The target was a PadR family transcriptional regulator from Bacillaceae: MIETMMNESKWHMQISKGVLEVAIMKLVQHKERYGYEITGMIQQGGTLIIANGSIYPILKRLEEQEWIESRQIEHNGRLRKYYKLTKAGQIQLKVREQYLEELNQLLFSLEQEEADNHDHR

The starting minibinder had 76 residues: SERERRVAILENILGLLHFIREEPDVPMSEIITMLRKNPKGSDLEAADFLEREYGKDPAARNRVNEMIAKVEALLQ

Predicted structure:
């Protein structure tokens, strides 16, 4: 626990915040999940360095954009709000995944420029 | 900075208060346990806040809208 707090950096938090929207959409892409479950899954493994309170505002924003939708489902006598990806959300998830891929390719292409210069010999 | 840290704590708390309002079936003890088990950013400060405000009085959850408004005012 203390080790995790000491490893967090401002850069890691900024990057995690930038991808949190995509992570949530991927989690509900194929399966409805309730908000508490989503929070737990985002924190699983520790890859995204994001405070738990930051997750709910993103859920709200995604719902307001109609990229996710919610319904209440009774489970063992309890009502829980479940989220799933909408059709519009599926389109937006694809756009964002493609952009992330393009960013990754940009970073590698900055080194790969040397290799490309040798192709026409 | 100290101001940036205070803002981060308040924003975390505000998001958690919205979650608490929208997830009435999740016990407060589970929320506090989650925050302390794998804390990120200001989760420990938020857990301390929730324990102080809600840990002694089960009826305190009825005041979540009041607390949201108070935290929003502090963030202006």
């Amino acid at each position: 626990m203390i080790e995790t707090m000491m490893n967090e950096s401002k850069w890691h938090m900024q990057i995690s915040k930038g991808v949190l929207e995509v992570a949530i959409m991927k989690l509900v892409q194929h399966k409805e999940r309730y908000g508490y479950e989503i929070t737990g899954m985002i924190q699983q493994g520790g890859t995204l360095i994001i405070a738990n309170g930051s997750i709910y505002p993103i859920l709200k924003r995604l719902e307001e954009q109609e990229w996710i939708e919610s319904r209440q489902i009774e489970h063992n006598g309890r009502l829980r709000k479940y989220y799933k990806l909408t059709k519009a959300g599926q389109i937006q998830l694809k756009v964002r995944e493609q952009y992330l891929e393009e960013l990754n390719q940009l970073l590698f292409s900055l080194e790969q420029e040397e290799a490309d210069n040798h192709d026409h010999r | 900075s100290e101001r940036e840290r205070r803002v981060a704590i308040l924003e975390n708390i505000l998001g958690l208060l919205h979650f608490i309002r929208e997830e009435p079936d999740v016990p407060m003890s589970e929320i506090i346990t989650m925050l302390r088990k794998n804390p990120k950013g200001s989760d420990l400060e938020a857990a301390d806040f929730l324990e102080r405000e809600y840990g002694k009085d089960p009826a305190a959850r009825n005041r979540v809208n009041e607390m949201i408004a108070k935290v929003e005012a502090l963030l202006q």

The site centred on the target's Ala51, Asn52 and Gly53 and two helical tyrosines, Tyr36 and Tyr56, with a basic stretch of strand (Arg78, Arg80, Lys81) alongside. The binder met it with helix 1, parts of helices 2 and 3, and the connecting loops. Every structure and binding outcome here came from computational prediction rather than measurement.

Round 1 tried p.Leu16Arg, and with that swap the binder was predicted to bind far worse than the starting design. Leu16, in binder helix 1, had rested against target Asn52 and Gly53, whereas the arginine variant could not be placed reliably. Glycine leaves the target's backbone exposed to close packing, which probably suited a compact hydrophobic group better than a long, charged one.

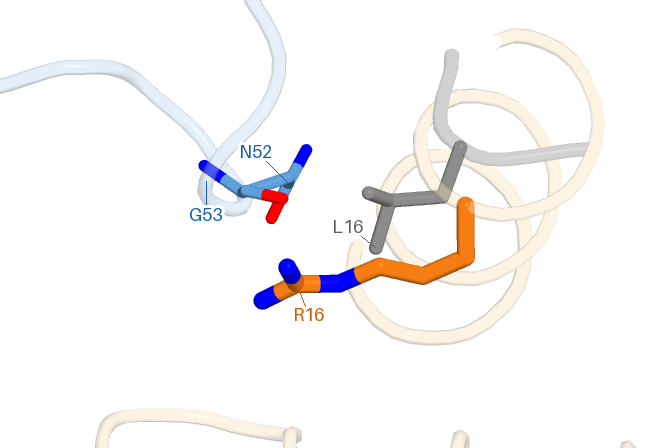
The p.Leu16Arg swap beside target Asn52 and Gly53, with the old side chain gray, the new one orange and target residues blue. Here and below, any dashes link polar atoms that lie close in one sampled model; the text counts only contacts that most of the models share.

Round 2 set p.Gly15Lys against the current lead, still the starting design, and modelled binding was far weaker. Gly15 in binder helix 1 had only grazed target Gly53, Tyr56 and Pro57, and no dependable complex emerged with lysine. The helix may have needed the absence of a side chain here to sit close enough.

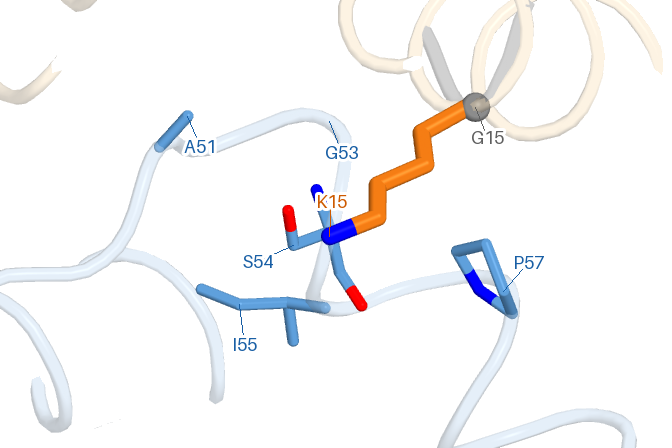
The p.Gly15Lys variant laid onto the earlier design's pose, near target Gly53, Ser54 and Pro57.

In round 3, p.Glu23Arg shifted predicted binding sharply for the worse. Glu23, in the loop after binder helix 1, had lightly brushed target Gly35, Tyr36 and Lys81. The variant's position was uncertain, but arginine's bulk and positive charge were plausibly both unwelcome beside the basic strand.

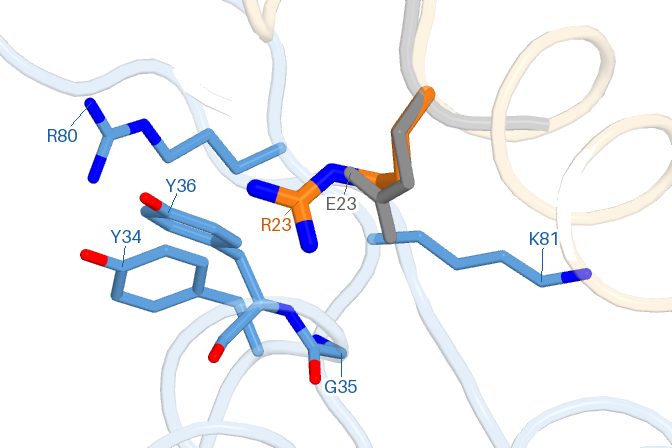
The p.Glu23Arg variant laid onto the earlier design's pose, near target Tyr34, Tyr36, Arg80 and Lys81.

With p.Asn12Asp in round 4, predicted binding weakened. Asn12 in binder helix 1 had touched target Ala51 and hydrogen-bonded to the backbone of Gly53, while aspartate gave no trustworthy arrangement. The two side chains are nearly the same shape, but aspartate is charged and lacks the amide NH2, so the loss of a hydrogen-bond donor was a likely cause.

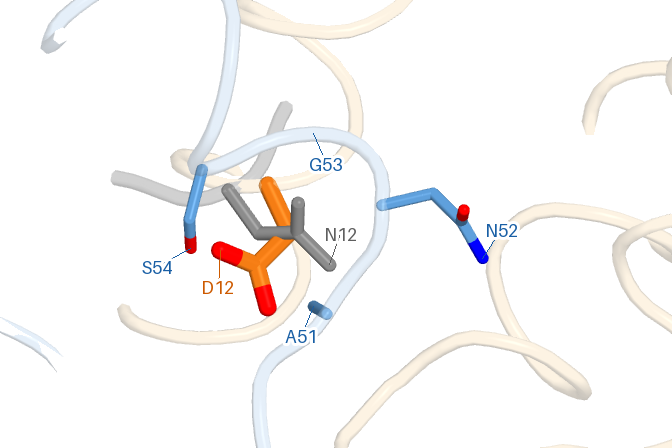
The p.Asn12Asp swap with target Ala51 through Ser54.

For round 5's p.Arg36Phe variant, computed affinity fell. The binder's Arg36, in helix 2, had made no lasting contact with the target, yet the phenylalanine version lacked a well-defined binding mode. The contacts did not explain this result.

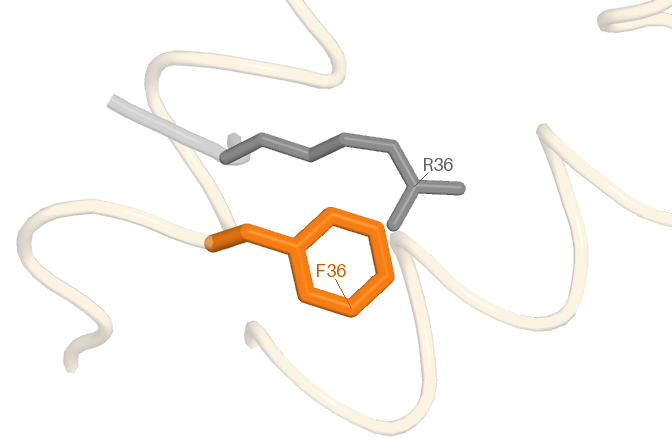
The p.Arg36Phe swap, with no target residue close enough to be drawn.

Once p.Phe19Leu was made in round 6, the binder was expected to bind better, and this variant became the current lead. Phe19 in binder helix 1 had lain against target Tyr36 and Tyr56. Leucine kept Tyr56 and met Gly35 in place of Tyr36. Nearby, binder Glu22 gained packing against target Lys81 and a hydrogen bond to Tyr83, and binder Glu23 reached target Tyr34. A smaller, nonaromatic side chain may have let the end of the helix settle closer.

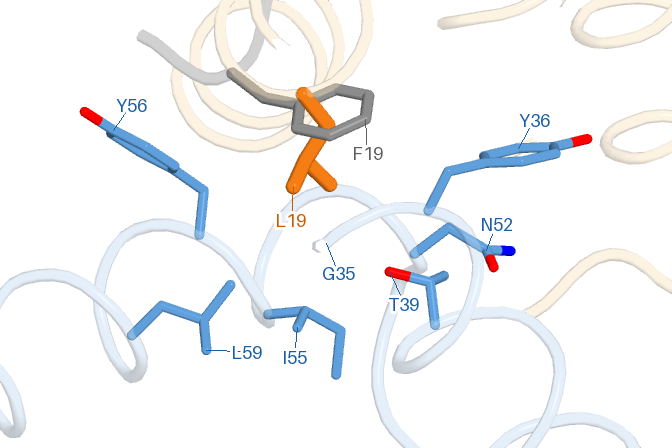
The p.Phe19Leu swap among target Gly35, Tyr36, Tyr56 and Leu59.

Round 7 compared p.Asp25Glu with the new lead, Leu19 now being carried forward, and the variant was modelled as the weaker binder. Asp25 in the binder's first loop had formed salt bridges with target Arg78 and Arg80. Glutamate kept the Arg80 bridge but traded Arg78 for packing and a hydrogen bond with target His75. Since the charge was unchanged, the extra methylene probably put the carboxylate in a less useful spot.

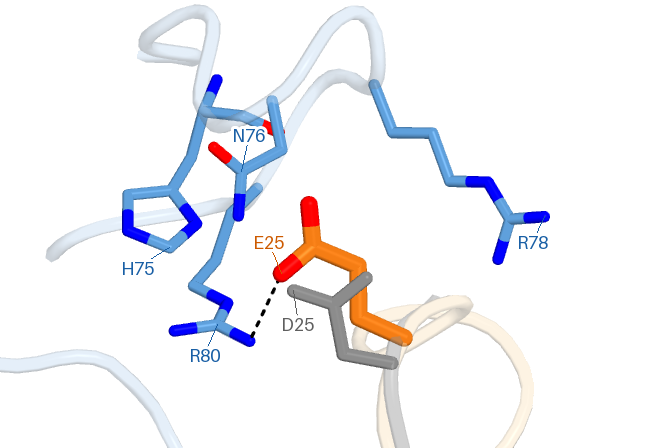
The p.Asp25Glu swap with target His75, Arg78 and Arg80.

Placed in the current lead for round 8, p.Pro24Ile moved predicted binding unfavorably. Pro24, in the same binder loop, had nestled against target Arg78 and Arg80, with its backbone hydrogen-bonded to Arg78. The isoleucine variant could not be positioned with confidence. Proline restricts backbone rotation, so it may have held the loop in shape for those arginines.

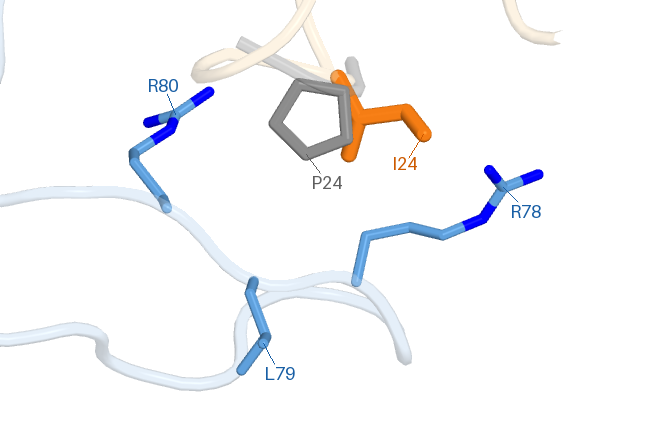
The p.Pro24Ile swap beside target Arg78, Leu79 and Arg80.

With p.Glu45Tyr in round 9, computed binding weakened. Neither residue at this position in binder helix 3 touched the target consistently, so the contacts offered no explanation.

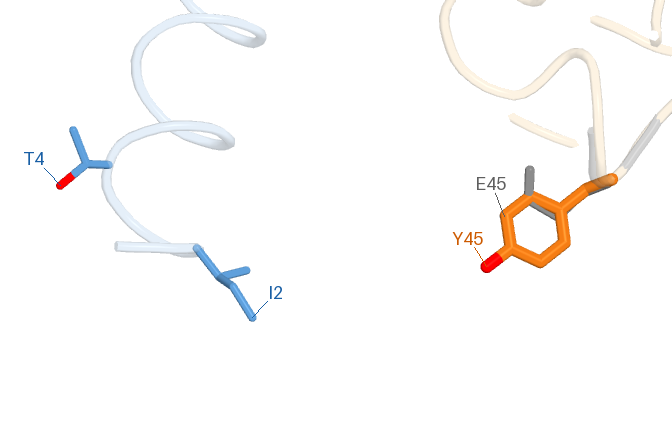
The p.Glu45Tyr swap with target Ile2 and Thr4.

For p.Lys40Met in round 10, predicted affinity dropped. Lys40, in the binder's second loop, had hydrogen-bonded to target Gln43. Methionine leaned on target Ile50 instead, while the backbone of binder Asn38 picked up a bond to Gln43. Those gains apparently did not make up for removing the charged amine.

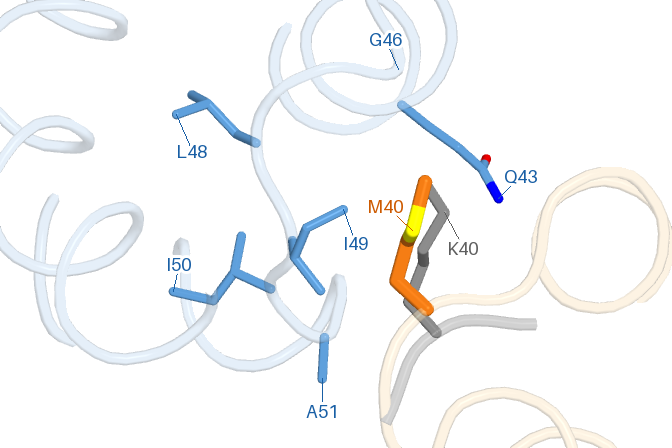
The p.Lys40Met swap near target Gln43, Ile49 and Ile50.

When round 11 introduced p.Ser42Asp, the binder was predicted to bind worse. Both residues at this loop position only skimmed target Ala51, but binder Glu22 lost its salt bridge to target Lys81, and binder Asp43 lost its packing against Ala51. A second carboxylate right beside Asp43 may have disturbed how the binder sat.

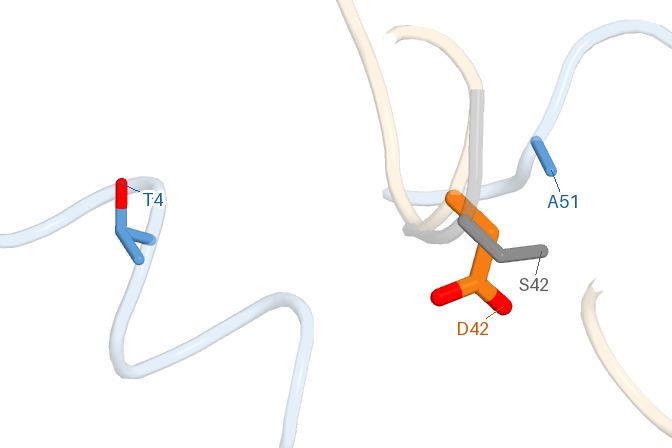
The p.Ser42Asp swap with target Thr4 and Ala51.

Round 12 put p.Asn12Ser up against the current lead, and modelled binding was far weaker. No reliable complex remained to preserve the contacts of binder Asn12 with target Ala51 and the Gly53 backbone. Serine can donate a hydrogen bond but is shorter. Taken with the aspartate result, this suggested that the position needed both reach and a neutral donor.

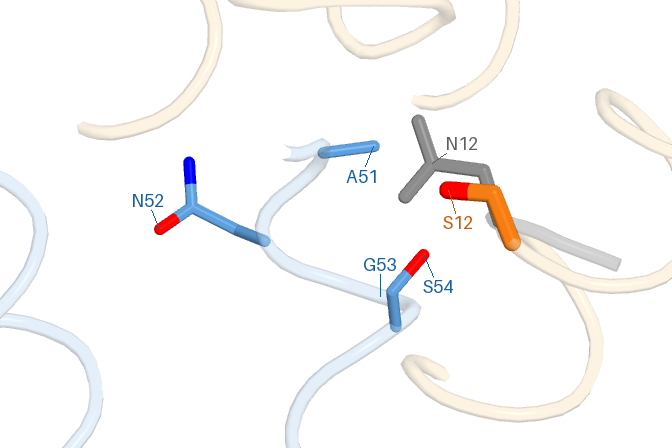
The p.Asn12Ser swap beside target Ala51 through Ser54.

In round 13, p.Asp43Asn gave a large unfavorable shift in predicted binding. Asp43 in binder helix 3 had sat against target Ala51 and Asn52, hydrogen-bonding to both the backbone and the side chain of Asn52. The asparagine variant found no convincing placement. A carboxylate accepts hydrogen bonds through both oxygens, and turning one into a donor probably broke that double grip.

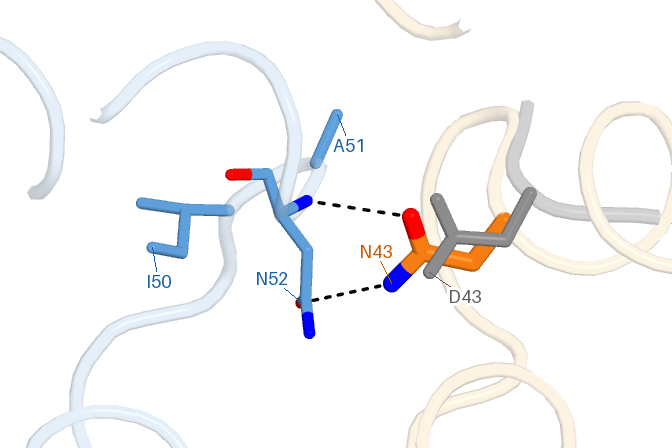
The p.Asp43Asn swap with target Ile50, Ala51 and Asn52.

With p.Asp43Glu in round 14, expected binding weakened greatly. The charge was retained, but the bonds to target Asn52 again gave way to an uncertain complex. The position therefore seemed to depend on aspartate's short length as well as its carboxylate.

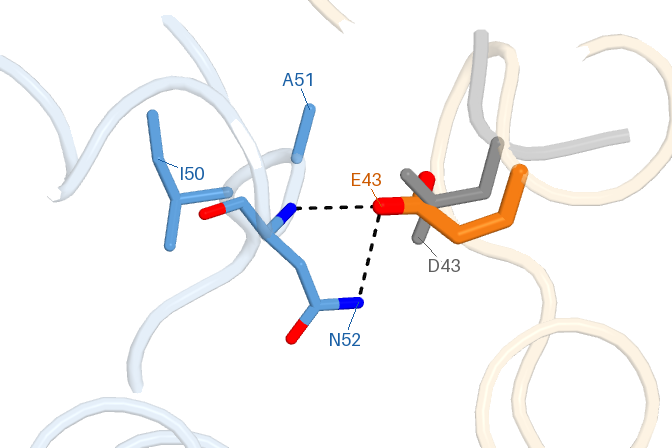
The p.Asp43Glu swap with target Ile50, Ala51 and Asn52.

For round 15's p.Leu19Met variant, computed affinity stayed about level, and leucine was kept. Methionine lay against target Tyr36 rather than Gly35 and Tyr56. Binder Glu23 also gained a hydrogen bond to the Tyr36 backbone, and binder Lys40 met target Ile49. The site appeared to accommodate either nonaromatic hydrophobic residue, through different contacts.

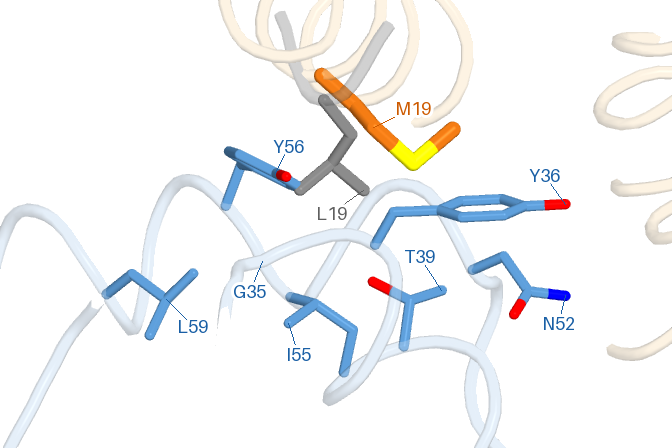
The p.Leu19Met swap among target Gly35, Tyr36, Tyr56 and Leu59.

Once p.Glu23Ala was made in round 16, the binder was predicted to bind far better, and the swap was kept. In the current lead, binder Glu23 had contacted target Tyr34, Tyr36 and Arg80, with a salt bridge to Arg80. Alanine retained only Tyr34. However, binder Glu22 gained a backbone-to-backbone hydrogen bond with target Lys81 and packing against Tyr83, and the backbone of binder Asn38 bonded to target Gln43. A small side chain probably let the binder's backbone approach the strand, outweighing the lost salt bridge. That reading also fitted the poor result with arginine.

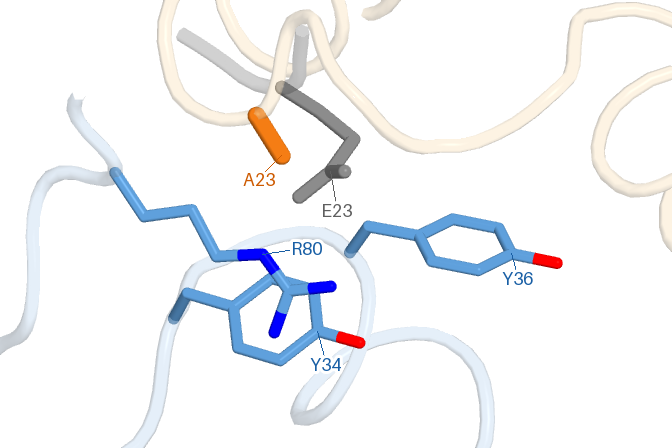
The p.Glu23Ala swap beside target Tyr34, Tyr36 and Arg80.

The best design overall was p.Phe19Leu + p.Glu23Ala, predicted to bind far better than the start: SERERRVAILENILGLLHLIREAPDVPMSEIITMLRKNPKGSDLEAADFLEREYGKDPAARNRVNEMIAKVEALLQ

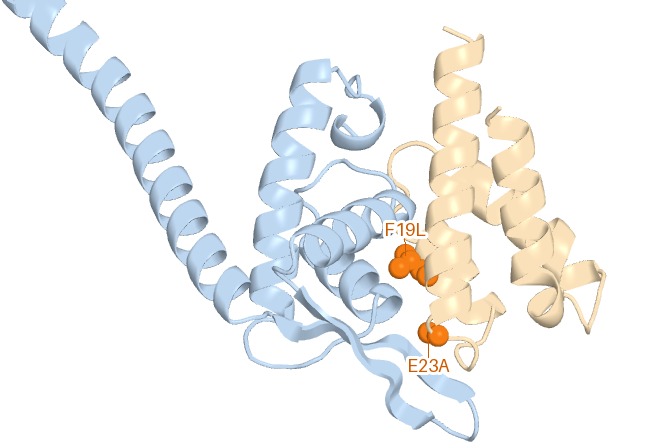
The whole final complex, with the target pale blue, the binder pale orange and the side chains of binder Leu19 and Ala23 as orange spheres.

The predictions favored a close, exact fit around target Ala51 to Gly53, supplied by the binder's Asn12 amide, Gly15, hydrophobic Leu16 and short, acidic Asp43. Near the target's tyrosines they favored leucine or methionine at binder position 19. Binder His18 also covered target Tyr56, and binder Val26, Glu30, Ile31 and Met34 gathered around target Tyr36, though none of these was varied. Along the basic strand, the preferred binder had Glu22 engaging target Lys81 and Tyr83, a small residue at 23, and Pro24 and Asp25 facing the target's arginines.

The changes to avoid, by the same predictions, were long positive side chains at binder positions 15, 16 and 23, an acid at 42, methionine at 40, and aromatics at 36 and 45. Even conservative-looking swaps at 12, 25 and 43 lowered modelled binding, probably because those polar contacts depended on exact length and on which atoms donated or accepted hydrogen bonds.